Client: The target is a nitroreductase family deazaflavin-dependent oxidoreductase from Cryobacterium: MSTTHVRQGGYLPPSPFLQHVVNPVARTLGAPTLIVRGRTSGREIGTPVAPFDMEGDRYVIAGRGETQWVRNLRVAGRCELRIHWRRHPYRATELRGDEHARIAAAYLKRLGRRADAFLAELPDVADHPIFRLDPCALVFAPAEH

The starting design is a 68-residue minibinder: QESLSDDEFSREEGRRLYLFYRFLYRLLSALLERAAGSDDGAFRASLERERRDMGMQAAAMYIYMRDR

Computed backbone of the complex, before any changes:
Amino acid sequence: MSTTHVRQGGYLPPSPFLQHVVNPVARTLGAPTLIVRGRTSGREIGTPVAPFDMEGDRYVIAGRGETQWVRNLRVAGRCELRIHWRRHPYRATELRGDEHARIAAAYLKRLGRRADAFLAELPDVADHPIFRLDPCALVFAPAEH
Amino acid sequence: QESLSDDEFSREEGRRLYLFYRFLYRLLSALLERAAGSDDGAFRASLERERRDMGMQAAAMYIYMRDR
């Protein structure tokens, strides 16, 4: 047990139905999943996070702010995106300052009216961490285990 | 062999996921209407958070499916 959710503003009692029914269905439908190694547990943790592409670069943005996956990604500096049941490795760089503001504004513009839902809990876009994902040029290793 | 391209997460795949998350958003909205008279504020807050999460996922799929 241990520390629970004291550090995250978005931690509410989980909905087992949505987590145990929704996530498996979304995964079967091919929903993008961000996989990050837990900073304390060392285990891989998957979170449904849709990337967005802009000007040839790929990004992920945290709708719920500084969540566990954000903190894990800051420590790991690396992640994978599972798309079509394949894992694509990335190096993650957190955006700061004017670069963060520019990418966030572009994201909100693409959301249009749907930006209201994105910002509902955290209206300040500066509270939404953004990472640029750069593909890792790894030598193919047939065994990942 | 082209199955490895990220462009294979196509407009069609984004549409299916968008509709799935949008359906869940609407389902949670209906549950919230039925829970409007409930005294269980924690339950209602949980439903609202999950509805918001489904809305965010739907919005993300909409962007991803747009002209691709």

Where do they meet?

Consultant: Binder helix 1 lies along a hydrophobic stretch of the target, including V22, A26, L29 and A31, and reaches H84 and R58. Helix 2 meets target S15, R64 and a helical patch around Y107, R110, L111 and R114. All structures and outcomes here are computed rather than measured, with each effect drawn from a comparison of predicted interfaces.

Client: Binder E50, in helix 2, hydrogen-bonds to target S15. Is the E50→Q variant predicted to be better, worse or tied?

Consultant: Better, so it becomes the baseline. Q50 rests against target F17, while binder M61 loses target A50. A neutral amide probably suits that aromatic neighbor better than a charged carboxylate does.

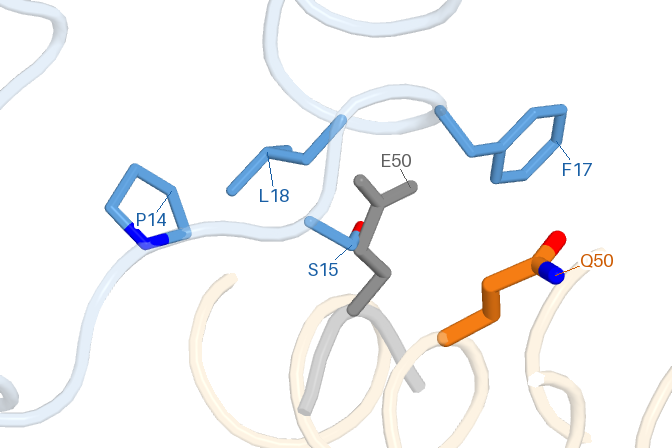
E50→Q beside target S15 and F17, with the old side chain gray, the new one orange and target residues blue. Here and below, any dashes link polar atoms that lie close in one sampled model; the text follows the consensus of the predictions, so the two can differ.

Client: Binder I63, in helix 2, contacts target Y107, R110 and L111. In the binder's loops, L4 grazes target Y90 and D67 forms a salt bridge with target R110. What do L4→Y, I63→R and D67→L together do to predicted affinity?

Consultant: They reduce it sharply, and the baseline stays. The binder cannot be placed reliably, so there are no new contacts to interpret. Putting a positive charge near target R110 while removing its acidic partner could be costly, but no single mutation can be blamed.

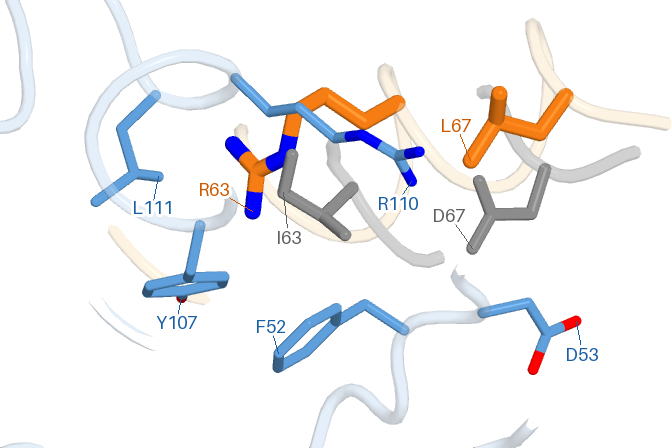
I63→R and D67→L near target Y107, R110 and L111.

Client: Binder F9, in helix 1, touches target G30 and H84. Is F9→L expected to let the binder engage more strongly?

Consultant: Yes, the predicted gain is large, and it joins the baseline. L9 keeps both partners and adds target P32 and I83. The binder shifts, bringing its F20 to target A26 and its Q50 to target L18, while its Q57 hydrogen-bonds to the target's P48 backbone. Some other contacts go, but the smaller side chain may let both helices settle more comfortably.

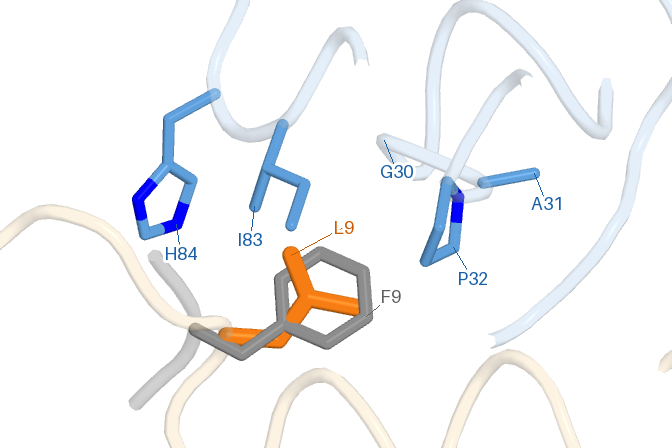
F9→L among target G30, P32, I83 and H84.

Client: Binder E13, in helix 1, lies against target H84 and hydrogen-bonds to it. How would you tag the prediction for E13→I: better, worse or tie?

Consultant: Worse, so E13 stays. I13 touches target G30 instead, and the binder moves, breaking the salt bridges from its D7 and E8. Isoleucine's side chain cannot hydrogen-bond, and a new bond from binder S10 to target H84 apparently does not compensate.

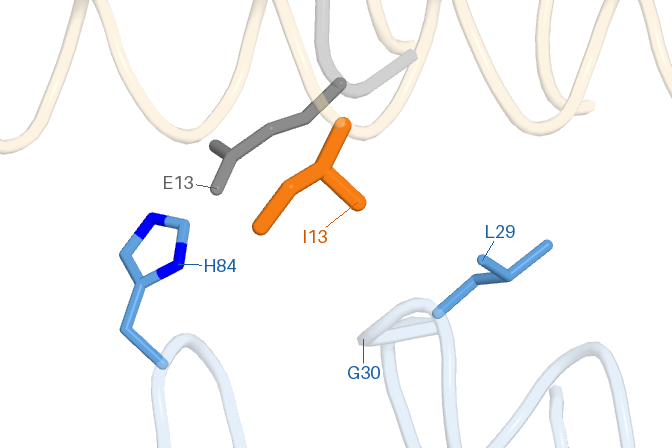
E13→I near target L29, G30 and H84.

Client: In helix 1, binder D7 pairs with target R86 and touches H88, while binder E8 pairs with target R58 and has a backbone hydrogen bond to H84. Binder R49, in helix 2, sits near the like-charged target R64. How do D7→V, E8→R and R49→H affect modelled affinity?

Consultant: They reduce it and are dropped. In a shifted pose, V7 touches target H88 and bonds through its backbone to R58. R8 only skims the surface, and H49 has no lasting partner. Removing acids beside target arginines plausibly hurts, though the individual effects cannot be separated.

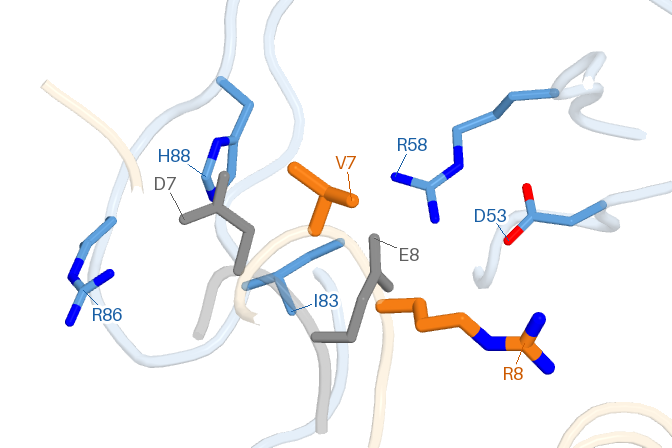
D7→V and E8→R near target R58, R86 and H88.

Client: Binder L17, in helix 1, contacts target A26, L29 and A31. Does L17→G strengthen predicted binding?

Consultant: No, it stays about the same, and the baseline stands. G17 makes no stable contact, but the binder repositions so that its E13, Y21 and R52 reach target G30, A26 and A120, respectively. Those gains may offset the missing side chain.

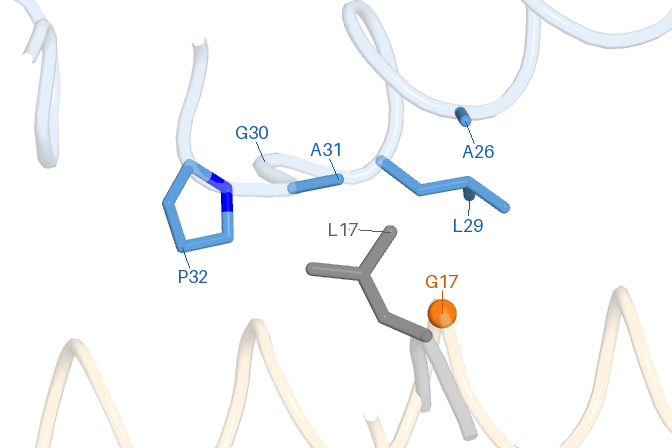
L17→G beside target A26, L29 and A31.

Client: Besides that leucine, helix 1 has F20 against target V22, V25, A26 and L29. Binder D67 pairs with target R110 but lies near the acidic target D53. Does a variant with L17→V, F20→I and D67→Q come out better, worse or tied?

Consultant: Better in the prediction, and all three enter the baseline. V17 keeps target A31 and I20 keeps target L29. Q67 hydrogen-bonds to the target's D53 side chain and the backbone of P51 and D53. As the pose adjusts, binder D6 takes over target R86 and H88 from binder D7. Replacing charge repulsion with hydrogen bonds is a plausible benefit, but the smaller helix 1 residues may also contribute.

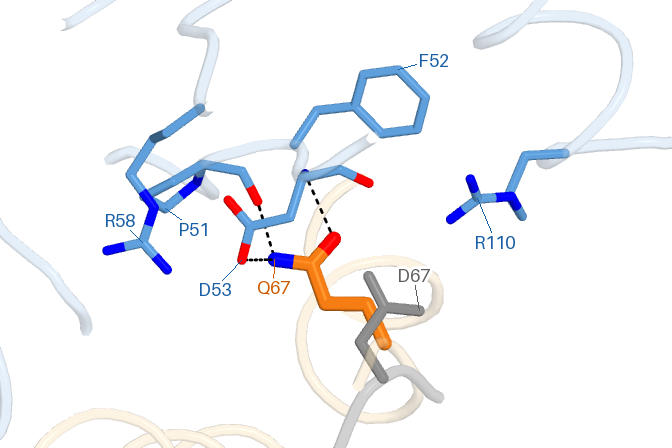
D67→Q near target P51, D53 and R110.

Client: Binder I20 now touches target L29. What does I20→L do to computed affinity?

Consultant: It leaves it about where it is, so I20 stays. L20 reaches target V25 as well as L29, while binder I63 loses target F52. Either aliphatic shape seems adequate for this hydrophobic surface.

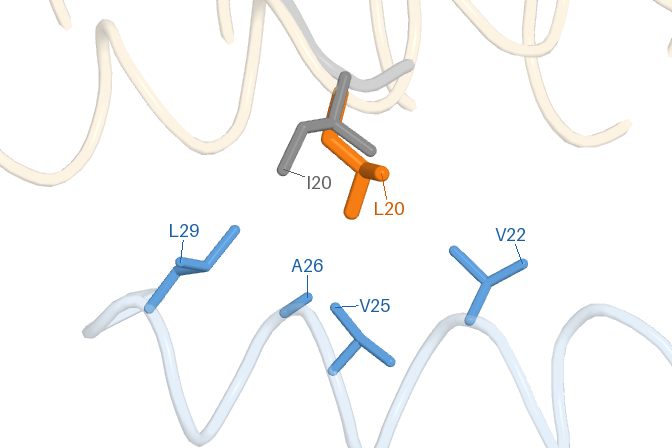
I20→L beside target V25 and L29.

Client: Binder Y64, in helix 2, rests on target P32, A50 and P51. Will Y64→T tighten predicted binding?

Consultant: No, it weakens it, and Y64 is retained. T64 touches target A50 and hydrogen-bonds to the backbone of A50 and P51, but no longer reaches P32. Binder I20 and R52 also lose packing contacts. Aromatic rings stack well against prolines, and the new bonds probably cannot replace that broad contact.

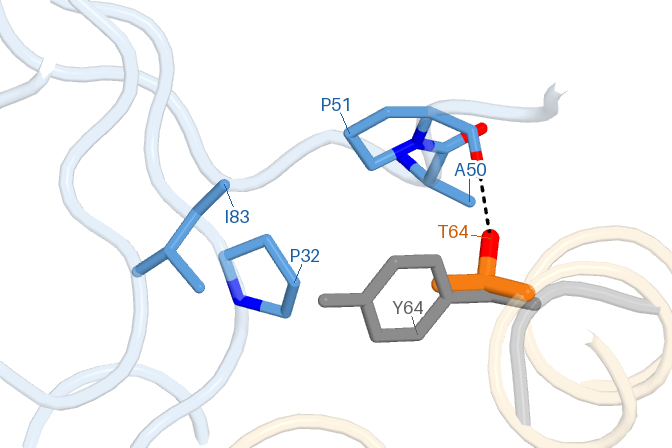
Y64→T near target P32, A50 and P51.

Client: The binder's own D53, in helix 2, hydrogen-bonds to target S15, touches L18 and forms a salt bridge with R64. Which tag fits D53→W: better, worse or tie?

Consultant: A predicted tie, so the baseline is unchanged. W53 spreads across target L18, V22, P48 and R64, and the binder shifts, drawing its D6 away from target H84 and H88. Added nonpolar contact may roughly balance the lost polar bonds.

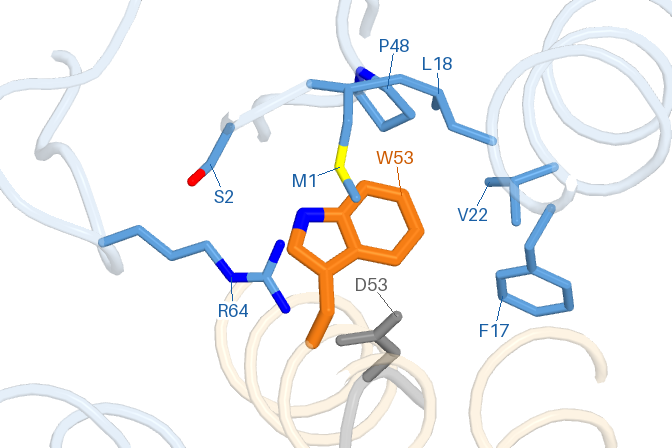
Binder D53→W among target L18, V22, P48 and R64.

Client: Along helix 1, binder D7 now pairs with target R58, V17 touches target A31, and L24 touches target F17. What happens to predicted affinity with D7→T, V17→L and L24→Y?

Consultant: It falls steeply, and none is kept. T7 touches target H88 and bonds through its backbone to R58, L17 regains target A26 and L29, and Y24 meets target L18 and V22. The binder moves, and its D6 loses target H84 and R86. Lost salt bridges and added bulk may both matter, although leucine at 17 is tolerated in earlier baselines.

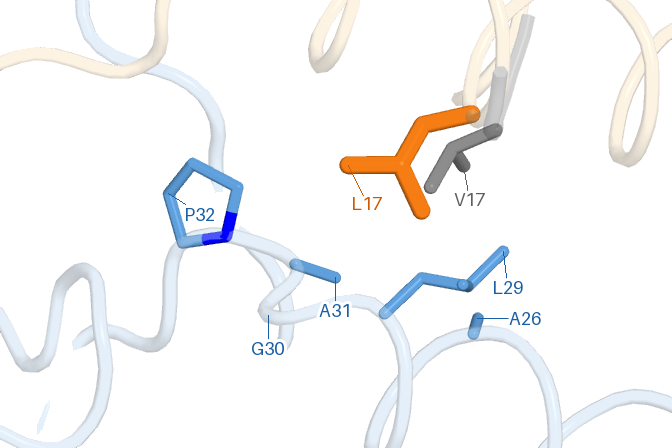
V17→L beside target A26, L29 and A31.

Client: Binder E13 contacts target G30 and hydrogen-bonds to H84. Is E13→D expected to make the binder hold more strongly?

Consultant: No, about as strongly in the model, so E13 remains. The shorter D13 still touches target G30 and bonds to H84. Set beside the isoleucine result, this suggests that hydrogen bonding matters more here than length.

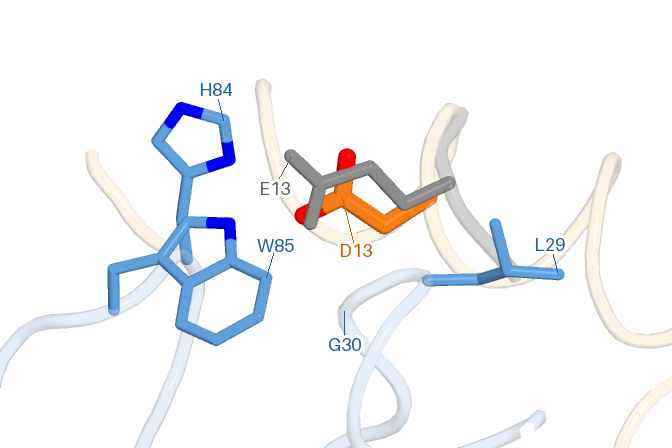
E13→D near target G30 and H84.

Client: Binder R52, in helix 2, lies against target E121 in a salt bridge. Better, worse or tie for R52→K?

Consultant: The prediction is a tie, and R52 stays. K52 preserves both the contact and the salt bridge, so arginine's particular shape appears unnecessary.

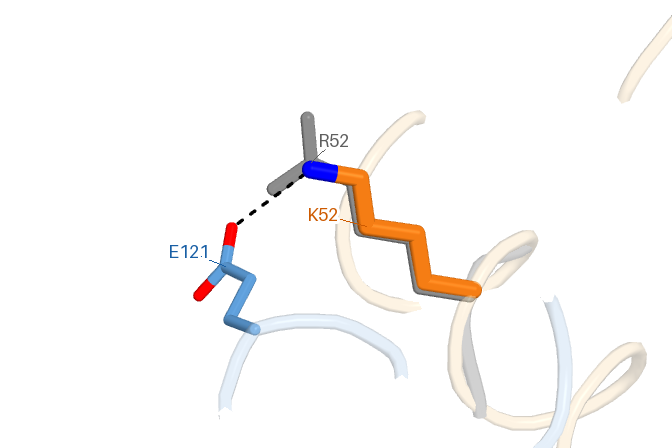
R52→K beside target E121.

Client: Binder A59, in helix 2, only brushes target L111, R114 and A117. What does A59→L do to modelled affinity?

Consultant: It leaves it essentially alone and is not adopted. L59 settles against target L111, R114 and F118, but binder L24 loses target F17 and binder I63 loses target F52. The local gain may be cancelled by those losses.

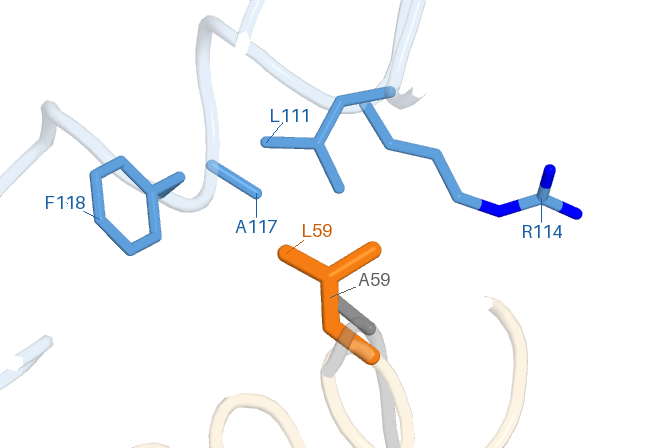
A59→L among target L111, R114 and F118.

Client: Binder Q67, in the loop after helix 2, hydrogen-bonds to target P51 and D53. Will Q67→R give stronger predicted engagement?

Consultant: No, weaker, so Q67 is kept. R67 finds no consistent partner despite the nearby acidic target D53. Arginine may be too long to reproduce the amide's bonds, and target R58 and R110 could repel it.

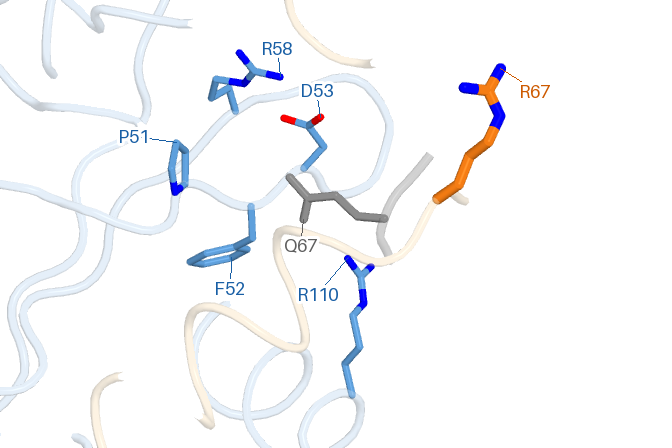
Q67→R near target P51, D53, R58 and R110.

Client: Given binder R52's salt bridge with target E121, is R52→N predicted to be better, worse or tied?

Consultant: Tied, leaving the baseline as it is. N52 touches target A120 and E121 and hydrogen-bonds to the latter. With lysine and asparagine both tolerated, a polar contact seems sufficient without a positive charge.

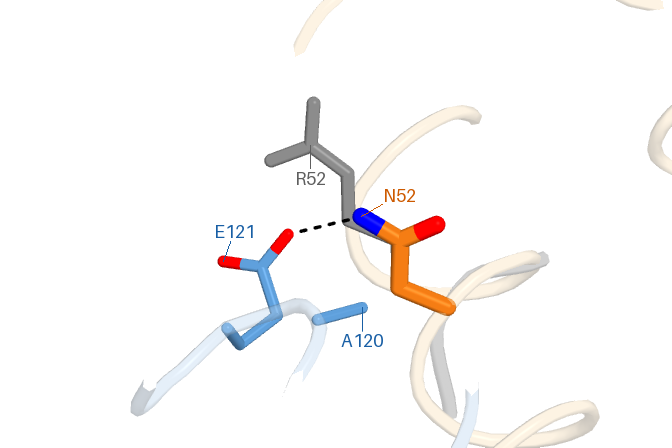
R52→N beside target A120 and E121.

Client: Binder Y62, in helix 2, leans on target R114. How does Y62→F change expected affinity?

Consultant: Hardly at all, and Y62 stays. F62 lies against the same arginine, which suggests that the ring supplies the contact and the hydroxyl adds little.

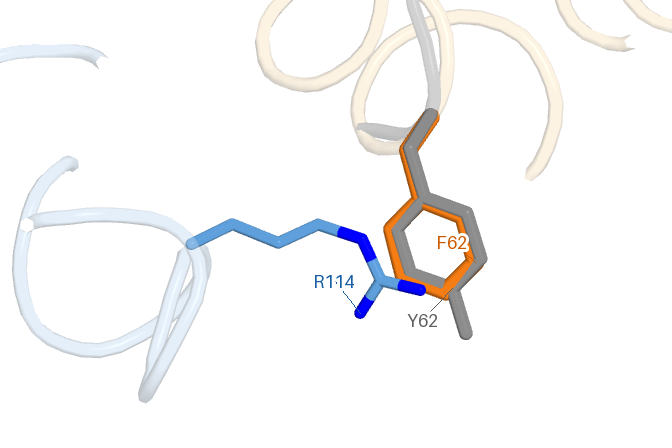
Y62→F beside target R114.

Client: Which design is best overall?

Consultant: The one carrying F9→L, L17→V, F20→I, E50→Q and D67→Q. It is predicted to be far better than the start, with a confidently modelled interface: QESLSDDELSREEGRRVYLIYRFLYRLLSALLERAAGSDDGAFRASLERQRRDMGMQAAAMYIYMRQR

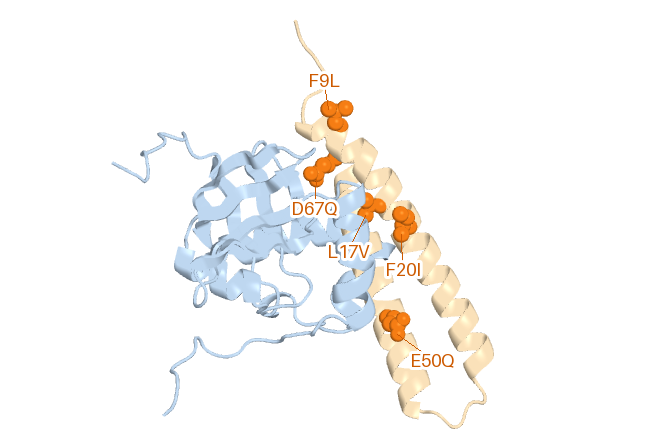
The whole final complex, with the target pale blue, the binder pale orange and side chains that differ from the start as orange spheres.

Client: What does this target want from a binder?

Consultant: On helix 1, the predictions favor leucine over phenylalanine at 9, a hydrogen-bonding side chain at 13 for target H84, and acids near target R58 and R86. Modest aliphatic residues at 17, 20 and 24 suit the hydrophobic stretch, though the evidence for these and for the acids comes mostly from combined mutations.

On helix 2 and the loop beyond, they favor glutamine at 50 beside target F17, an aromatic ring at 64 against target P32 and P51, and glutamine at 67 bonding to target P51 and D53. Binder M54, M56 and I63 supply further nonpolar contact, though none is varied alone. Binder positions 52, 53, 59 and 62 accept the replacements tried without improving.

The predictions argue against isoleucine at 13, threonine at 64 and arginine at 67, and against combinations that remove acids or add positive charge beside the target's arginines.